# Nanobody design against a Clostridium cupin barrel protein

The target is a Cupin 2 conserved barrel domain protein from Clostridium, possibly one domain of a longer chain.

Target sequence: MQLVRISDHQVYSDDRFVKKDMINEEKALMFMLNLKPGQEIPPHTHGERGLIIYVVSGSGTLSVSNKTEKIAVGDAIYCSGNELFSMKNTSEGNLSCFASLTK

The site spans the target's loop residues Asp15 to Phe17 and Pro42 to His46, with strand residues including Lys19, Asp21, Leu33, Glu40 and Ile41. It mixes charged side chains with aromatic and aliphatic surface.

The binder is a 118-residue nanobody, numbered sequentially along its chain.

Starting sequence: QVQLVESGGGLVQAGGSLRLSCAASRSIADFLIVGWYRQAPGKQRELVADILINGKANYADSVKGRFTIARDNAKNTAYLQMNSLKPEDTAVYYCNADAWDSPESELWGQGTQVTVSS

A model of the two together, with the target as the first chain:
């Protein structure tokens, strides 16, 4: 069993978004995506791994392929590995998401 | 297995220039983030600069205006142009990449020494 505390991984930078690794296993990568206002993760794909996102705090926008959604605390999103994913903190506060890339 | 190999380090006088290269064993077009860190003796490793897949670069305050990062996807290489070098820039410089599609998503080179003499 590996236990992580999400609050220990809500780390931000003025330079750009922060990807904070938590658990790295062959079948599951688990990390935080932490964005100050205006920061963005540019469009990319994840190959054979599906992406799970859960919004821990804050709000913003998320795009999967040609669909864009507003996201906020409590929202969960799934994105297949071949879909084009991007995210932006369009709010005035910090955005923090739990993320996992799975088989 | 992906490998990162740094080159271009060496000894240079203060005010001089060096260009570091980081060659990847697979296409760097697949890397969300490619960057450079440095570690001086007795200090923690620190971010110098990185560049996102979309070409947006970020720099540590200590190097802004002096250093320029670039990626050349056709050559599978990232570059760090270091101008106006100071003795404080003396460190081992490490190439780093993040390929979000693998279990070992964070990748590091072996490092290249940069020494700036006064």
């Amino acid at each position: 069993m590996q236990l992580v505390r999400i609050s220990d991984h809500q780390v931000y930078s003025d330079d750009r978004f922060v990807k904070k690794d938590m658990i790295n296993e062959e079948k599951a990568l688990m990390f935080m995506l932490n964005l100050k206002p205006g920061q963005e993760i540019p469009p990319h794909t994840h190959g054979e791994r599906g992406l799970i996102i859960y919004v821990v705090s804050g709000s913003g926008t998320l795009s999967v392929s040609n669909k864009t959604e507003k996201i906020a605390v409590g929202d969960a999103i799934y994105c297949s590995g071949n879909e084009l994913f991007s995210m932006k903190n369009t709010s005035e506060g910090n955005l923090s998401c739990f993320a996992s890339l799975t088989k | 297995q992906v490998q990162l190999v740094e080159s271009g380090g060496g000894l240079v006088q203060a005010g001089g220039s060096l260009r570091l290269s980081c060659a990847a064993s697979r296409s760097i077009a697949d890397f969300l983030i490619v960057g450079w860190y440095r570690q001086a003796p007795g200090k923690q490793r620190e971010l110098v600069a990185d560049i996102l897949i979309n070409g947006k670069a970020n720099y540590a305050d200590s190097v802004k205006g002096r250093f320029t990062i670039a990626r050349d996807n056709a050559k599978n290489t990232a570059y760090l142009q270091m101008n106006s070098l100071k003795p404080e820039d003396t460190a081992v410089y490490y190439c780093n990449a993040d390929a979000w599609d693998s279990p070992e998503s964070e990748l590091w080179g072996q490092g290249t020494q940069v020494t700036v003499s006064s």

Every structure and outcome here is computed, and none comes from a binding measurement. Each candidate adds script-chosen mutations to the template, the best design so far, and is compared with it.

Candidate 1. With I33V in CDR1 and L52F in CDR2, predicted binding is stronger. Val33 still touches the target's Arg16 and Phe17, while Phe52 keeps Pro42 but leaves Phe17. The nanobody shifts, bringing its framework Tyr37 and Leu47 against the target's Asp15 and breaking the salt bridge from its Asp98 to Lys19. The new seating may explain the gain, though neither mutation can be credited alone. Both enter the template.

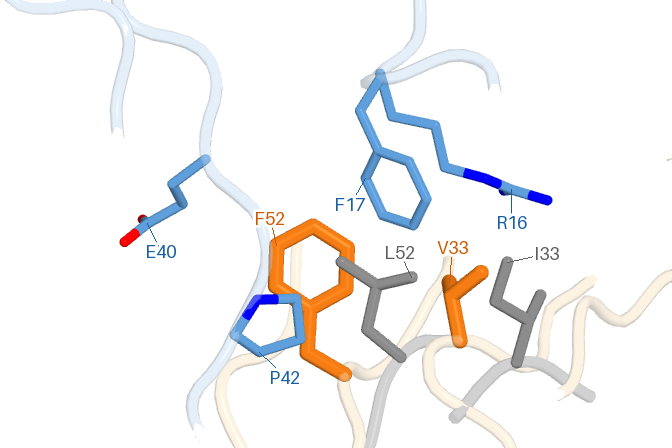
L52F and I33V near the target's Arg16, Phe17, Glu40 and Pro42, with old side chains gray, new ones orange and target residues blue. These views use one predicted model apiece and draw its polar contacts as dashes; the discussion ignores those that don't recur across predictions.

Candidate 2. F52M and K56E, both in CDR2, are predicted to diminish binding sharply. Met52 still meets the target's Pro42, but the salt bridge from Lys56 to the target's Glu40 gives way to two neighboring negative charges. Repulsion is a likely contributor, and the binder's Tyr37 also loses Asp15.

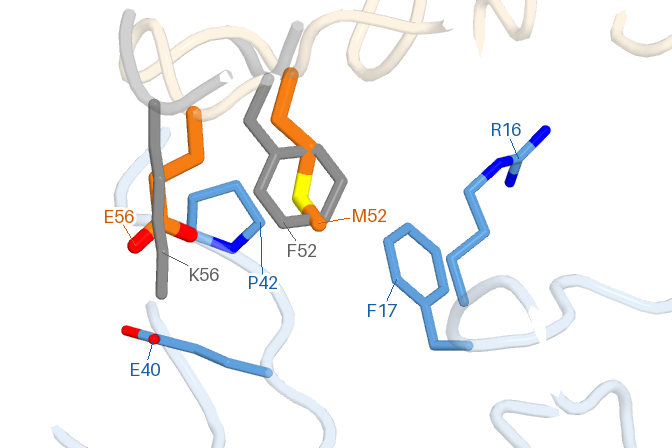
F52M and K56E with the target's Arg16, Phe17, Glu40 and Pro42.

Candidate 3. D98A in CDR3 makes the modelled interaction stronger. Asp98 lies against the target's Lys19 without its original salt bridge, whereas Ala98 has no stable contact. Removing a partly covered, unpaired carboxylate plausibly saves the cost of stripping away its water. The target's Phe17 also trades the binder's Val33 for Phe52. The template takes up D98A.

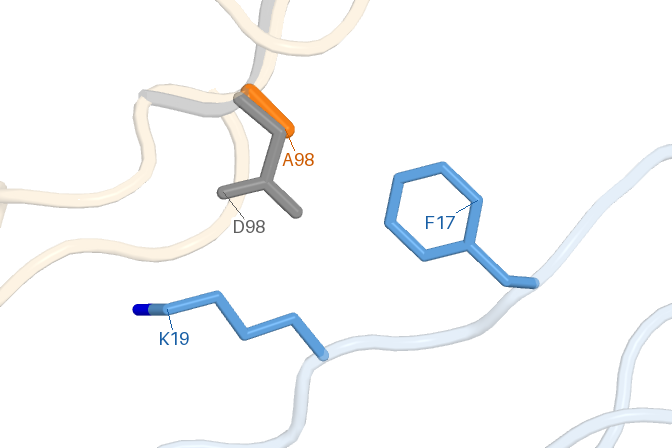
D98A with the target's Phe17 and Lys19.

Candidate 4. The CDR1 pair A29S and L32V gives a design expected to be a much weaker binder. Position 29 makes no lasting contact in either form. Leu32 touches the target's Phe17 and His44, but the shorter valine swaps Phe17 for Pro42. The binder's Phe52 loses Phe17 too, and Tyr37 loses Asp15.

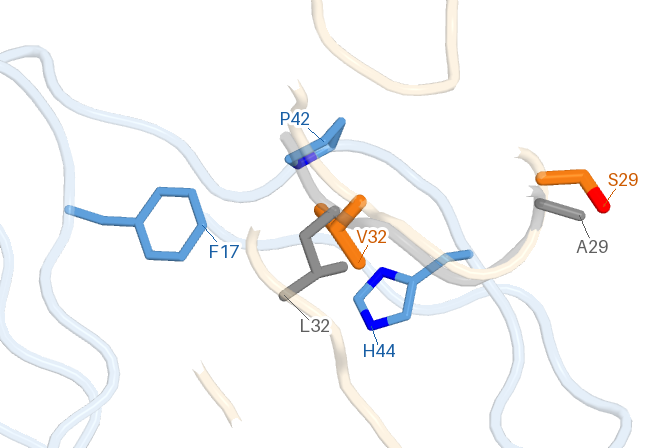
L32V and A29S with the target's Phe17, Pro42 and His44.

Candidate 5. L32V alone is far inferior by the score, so the previous loss does not require A29S. Val32 again exchanges the target's Phe17 for Pro42. The binder's Trp100 gains contacts, but its Ser102 and Ser105 lose hydrogen bonds to Lys19 and Asp21. This template seems to need leucine's reach toward Phe17.

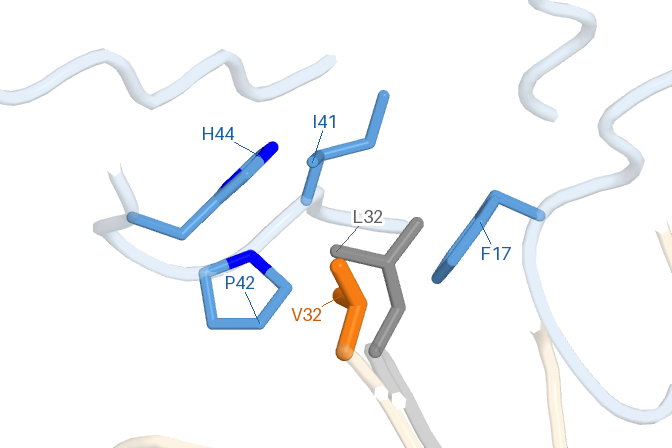
L32V with the target's Phe17, Ile41, Pro42 and His44.

Candidate 6. When L32V is combined with V34M, also in CDR1, predicted binding is much weaker. This time Val32 touches the target's Phe17 as well as Pro42 and His44, so losing that ring cannot be the whole explanation. Met34, like Val34, stays off the target, and the binder's Ser105 again loses a hydrogen bond to Asp21.

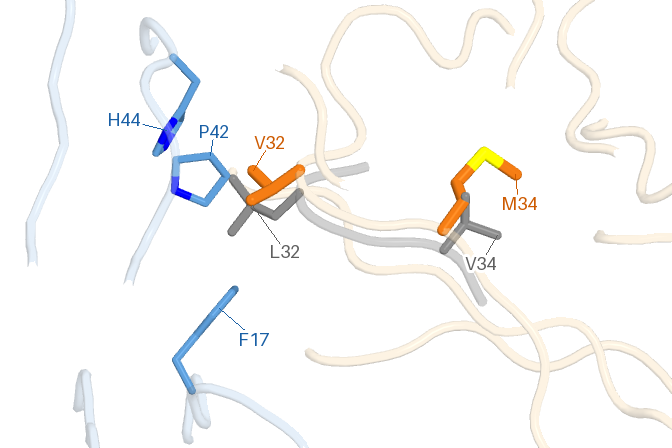
L32V and V34M with the target's Phe17, Pro42 and His44.

Candidate 7. With V34M by itself, the modelled interaction gets much weaker. Neither side chain contacts the target, so the effect is presumably indirect, perhaps through packing beneath the loops. The binder's Phe52 loses the target's Phe17, while Trp100 gains Phe31, Leu33 and Ile41. The contacts do not account for a drop this large.

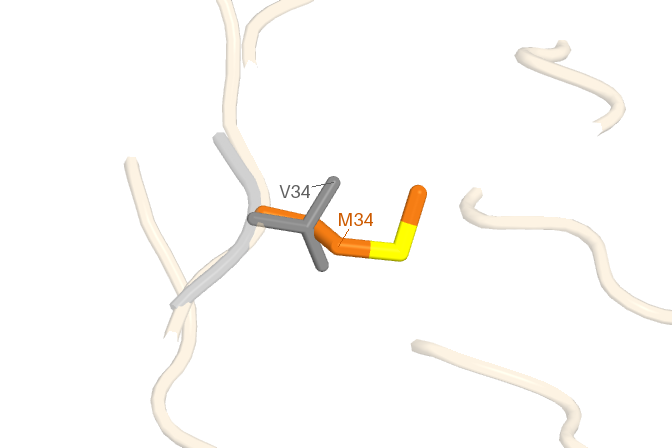
V34M, with no target residue close enough to draw.

Candidate 8. D50Q, I53L and N54V in CDR2 are predicted to diminish binding greatly. Neutral Gln50 replaces a salt bridge to the target's Arg16 with hydrogen bonds to Arg16 and the Asp15 backbone. Leu53 only grazes Pro42 and His44, which isoleucine rests against, while Val54 adds Pro42. The lost charge pair and looser packing are both plausible causes.

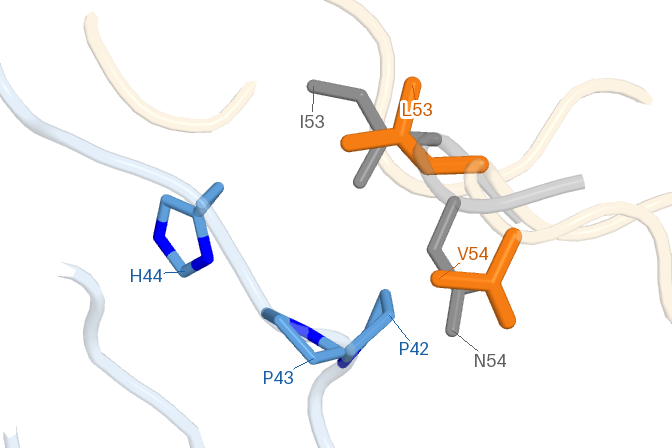
I53L and N54V with the target's Pro42, Pro43 and His44.

Candidate 9. Combining V33I, F52Y and the CDR3 mutation W100F yields a far inferior design by the score. Phe100 touches more target residues than tryptophan does, including Phe31, Leu33 and Phe85, and Ile33 reaches Phe17. However, Tyr52 leaves Phe17 for Glu40, and the binder's Leu32, Ile53 and Asn54 all lose contacts. Broader packing at one position may not repay loosening elsewhere.

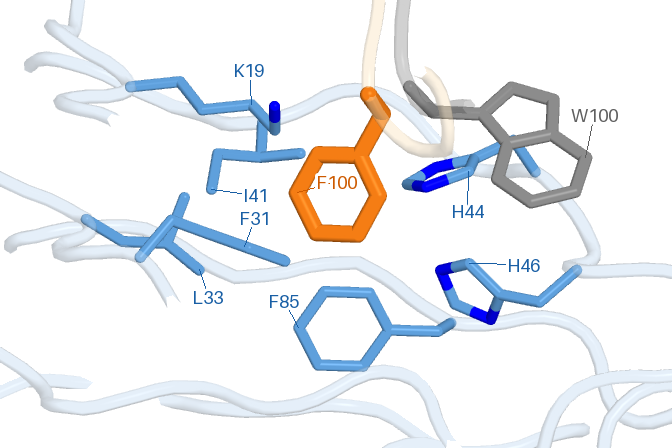
W100F with the target's Lys19, Phe31, Leu33, Ile41, His44, His46 and Phe85.

Candidate 10. For L32V with E106D in CDR3, predicted binding is much weaker. Val32 holds the target's Phe17 and Pro42 but releases His44, as does the binder's Ile53. Glu106 only brushes the target's Arg16, and the shorter aspartate has no stable contact. L32V is costly alone, so the part played by E106D is unclear.

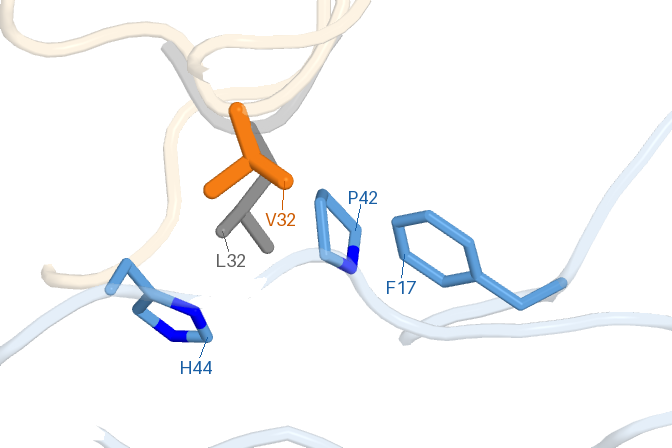
L32V with the target's Phe17, Pro42 and His44.

Candidate 11. D50E, with S102H and S105A in CDR3, is expected to make a far weaker binder. No reliable bound arrangement emerges, so the new contacts are unknown. In the template, Asp50 pairs with the target's Arg16, and the serines form hydrogen bonds to Lys19 and Asp21. Disturbing these polar anchors together may be too much.

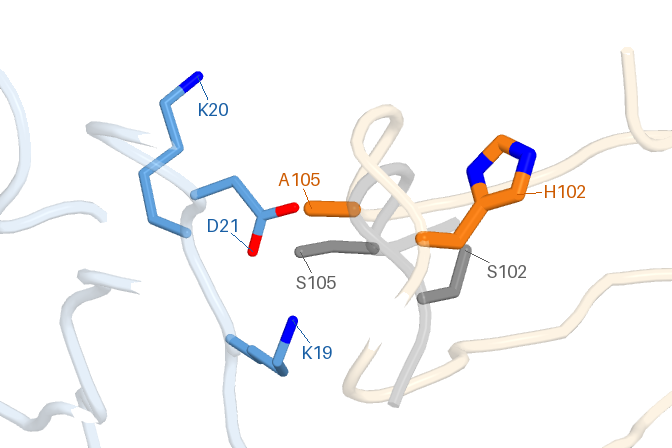
S105A and S102H with the target's Lys19, Lys20 and Asp21.

Candidate 12. F52W and K56R make the modelled interaction much weaker. Arg56 preserves the salt bridge to the target's Glu40, but Trp52, like tyrosine earlier, leaves Phe17 for Glu40. The binder's Leu32 also loses Phe17, and Tyr37 loses Asp15. The larger ring may fit poorly here, although its effect is not isolated.

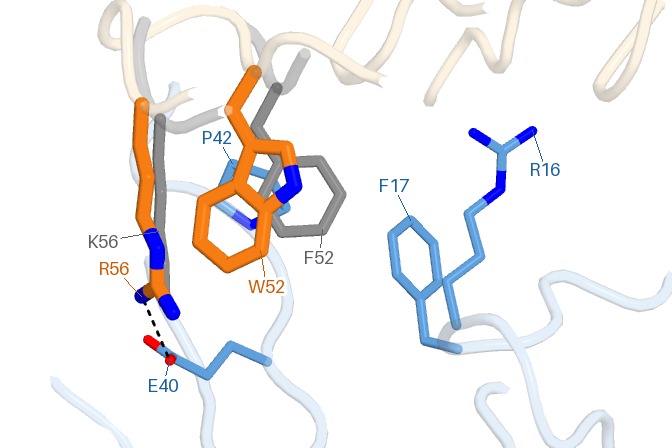
F52W and K56R with the target's Arg16, Phe17, Glu40 and Pro42.

Candidate 13. With A99Y and S105W in CDR3, the design is far inferior by the score. Position 99 only skims the target's Lys19 either way. Trp105 lies against Phe17 and Lys19 and keeps a backbone hydrogen bond to Asp21, but lacks serine's side-chain bonds to the target backbone. The binder's Pro103 loses its bond to Asn24, suggesting that bulk displaces the loop.

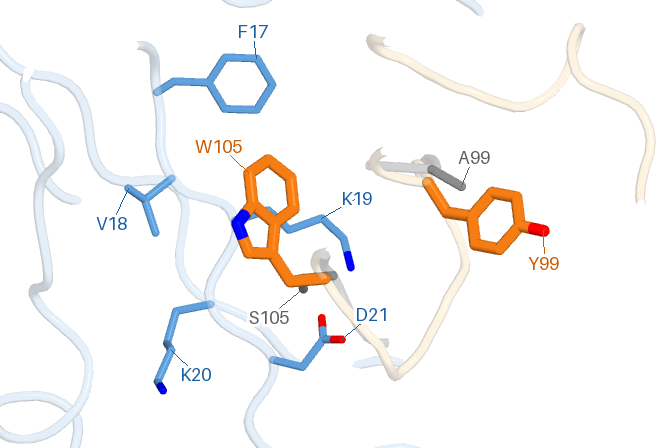
S105W and A99Y with the target's Phe17 through Asp21.

Candidate 14. L32I is predicted to diminish binding severely. Ile32 keeps the target's Phe17 and His44 and adds Pro42, but the binder's Ile53 loses His44 and Ser105 loses a hydrogen bond to Asp21. Isoleucine, like valine, branches close to the backbone, a shape that may unsettle neighboring loops in this template.

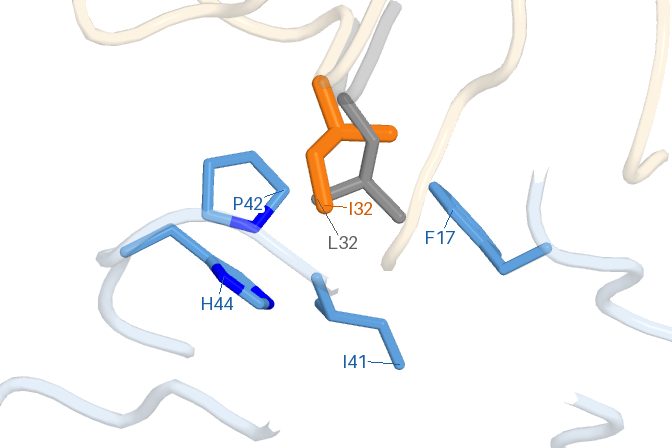
L32I with the target's Phe17, Ile41, Pro42 and His44.

Candidate 15. L32V, V34M and A98L together are predicted to boost binding. Leu98 reaches the target's Phe17 and Lys19, where alanine has no stable contact. Val32 trades Phe17 for Pro42, Met34 stays off the target, and the binder's Val33 and Trp100 gain Phe17. Only A98L separates this design from candidate 6, so it makes the difference in this background, probably by filling space beside Phe17. All three mutations join the template.

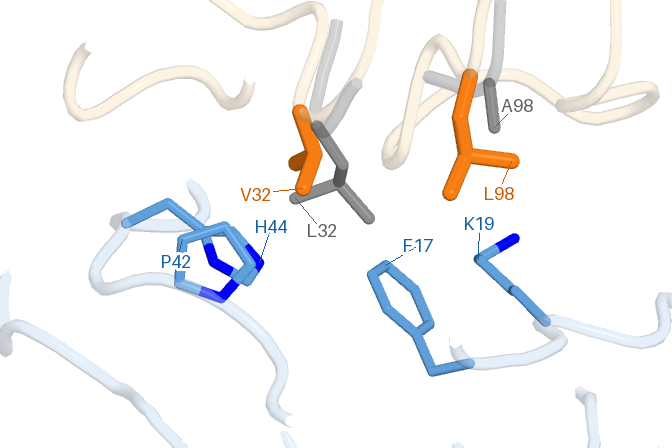
L32V and A98L with the target's Phe17, Lys19, Pro42 and His44.

Candidate 16. With L98F and E106D, predicted binding is much weaker. Phe98 touches the same target residues as leucine, and Asp106 gains a salt bridge to Arg16. Yet the binder's Tyr37 loses its hydrogen bond to Asp15, Phe52 loses Phe17 and Ile53 loses His44. Either the rigid ring or the new charge pair could be pulling the interface out of position.

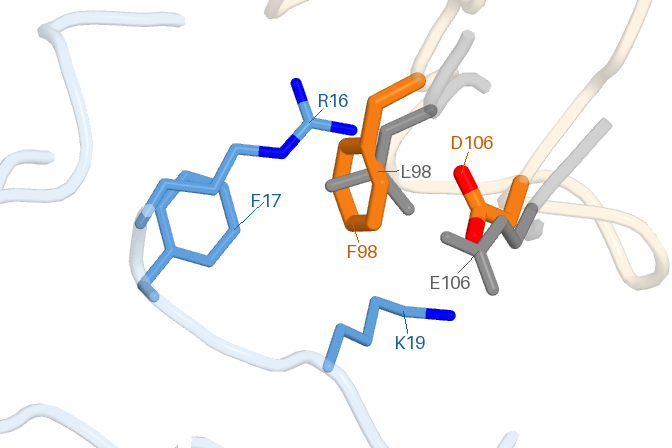
L98F and E106D with the target's Arg16, Phe17 and Lys19.

Candidate 17. V32I, with P103V in CDR3, is expected to give a weaker binder. Ile32 takes up the target's Phe17 in place of Pro42, while the binder's Phe52 and Trp100 lose that ring. Val103 keeps the target's Asn24 but not Leu29. Crowding near Phe17 or the loss of proline's rigidity could be responsible.

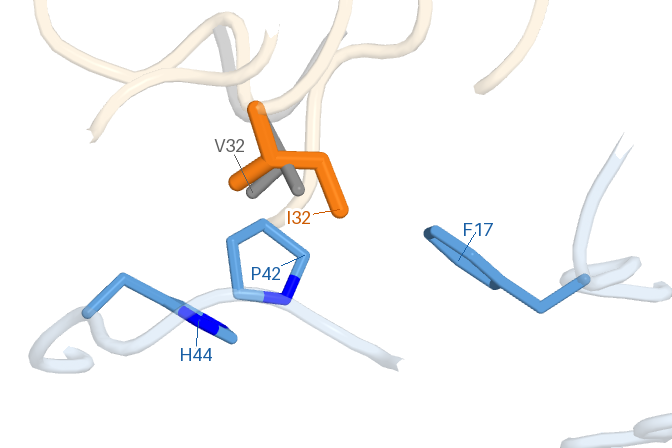
V32I with the target's Phe17, Pro42 and His44.

Candidate 18. Under W100T, the modelled interaction gets weaker. Trp100 spans the target's Phe17, Lys19, Leu33, Ile41, His44 and His46, with hydrogen bonds to Lys19 and His46. Threonine retains only His44, which probably leaves this largely nonpolar pocket underfilled.

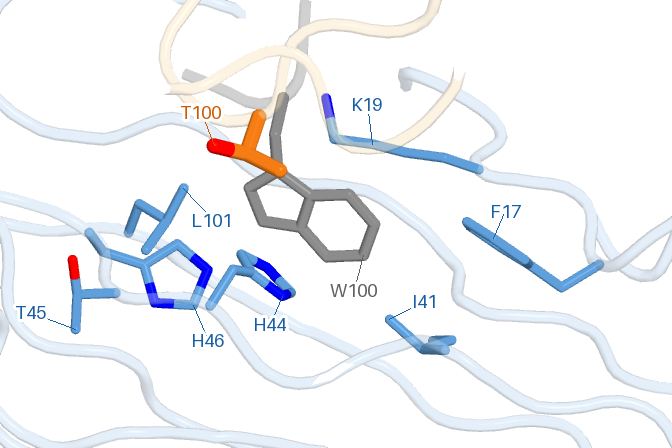
W100T with the target's Phe17, Lys19, Ile41, His44, His46 and Leu101.

Candidate 19. F52R, W100V and P103Q produce a design that is far inferior by the score. Val100 reaches only the target's His44, Arg52 gives up Phe17, and Gln103 loses Leu29 while gaining a backbone hydrogen bond to Asn24. The target's Arg16 switches its salt bridge from the binder's Asp50 to Glu106. The emptied pocket and disturbed CDR2 probably both contribute.

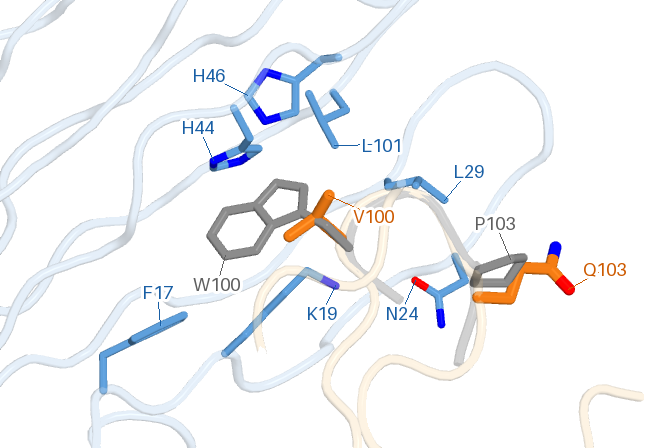
W100V and P103Q with the target's Phe17, Lys19, Asn24, Leu29, His44 and His46.

The best design overall is candidate 15, which differs from the start by L32V, I33V, V34M, L52F and D98L. Its predicted binding is far stronger than the starting design's, and its interface is modelled with confidence.

Final sequence: QVQLVESGGGLVQAGGSLRLSCAASRSIADFVVMGWYRQAPGKQRELVADIFINGKANYADSVKGRFTIARDNAKNTAYLQMNSLKPEDTAVYYCNALAWDSPESELWGQGTQVTVSS

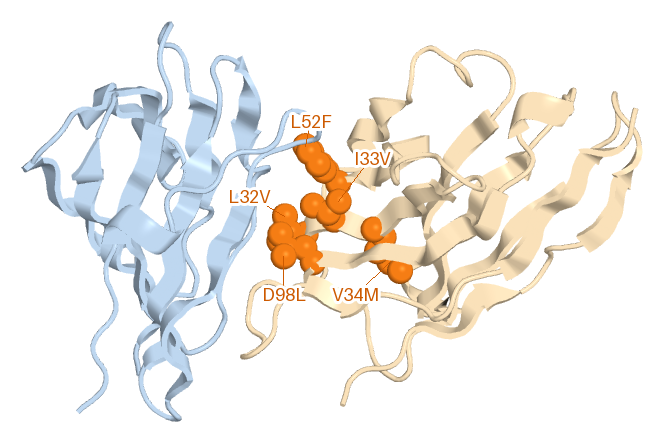
The final complex, with the target pale blue, the binder pale orange and side chains that differ from the start as orange spheres.

The predictions favor a binder that surrounds the target's Phe17 with well-fitted nonpolar groups: Val33, Phe52, Leu98 and Trp100. Position 100 suits a large aromatic that reaches His44 and His46. Position 32 depends on its neighbors, with leucine preferred alongside Ala98, and Val32 and Met34 succeeding only in the company of Leu98. The binder's Ile53 covers the target's Pro42 and His44, while Pro103 rests on Asn24 and Leu29.

Around this core, the models favor keeping the binder's Asp50 opposite Arg16, Lys56 opposite Glu40, Tyr37 bonded to Asp15 and a small polar Ser105 beside Lys19 and Asp21, though none of these is tested alone. They disfavor an unpaired acid at 98 and a small residue at 100. Combinations with an acid at 56 or larger rings at 52, 98 or 105 also fare poorly. Extra contacts at one position are a poor guide when established ones are lost elsewhere.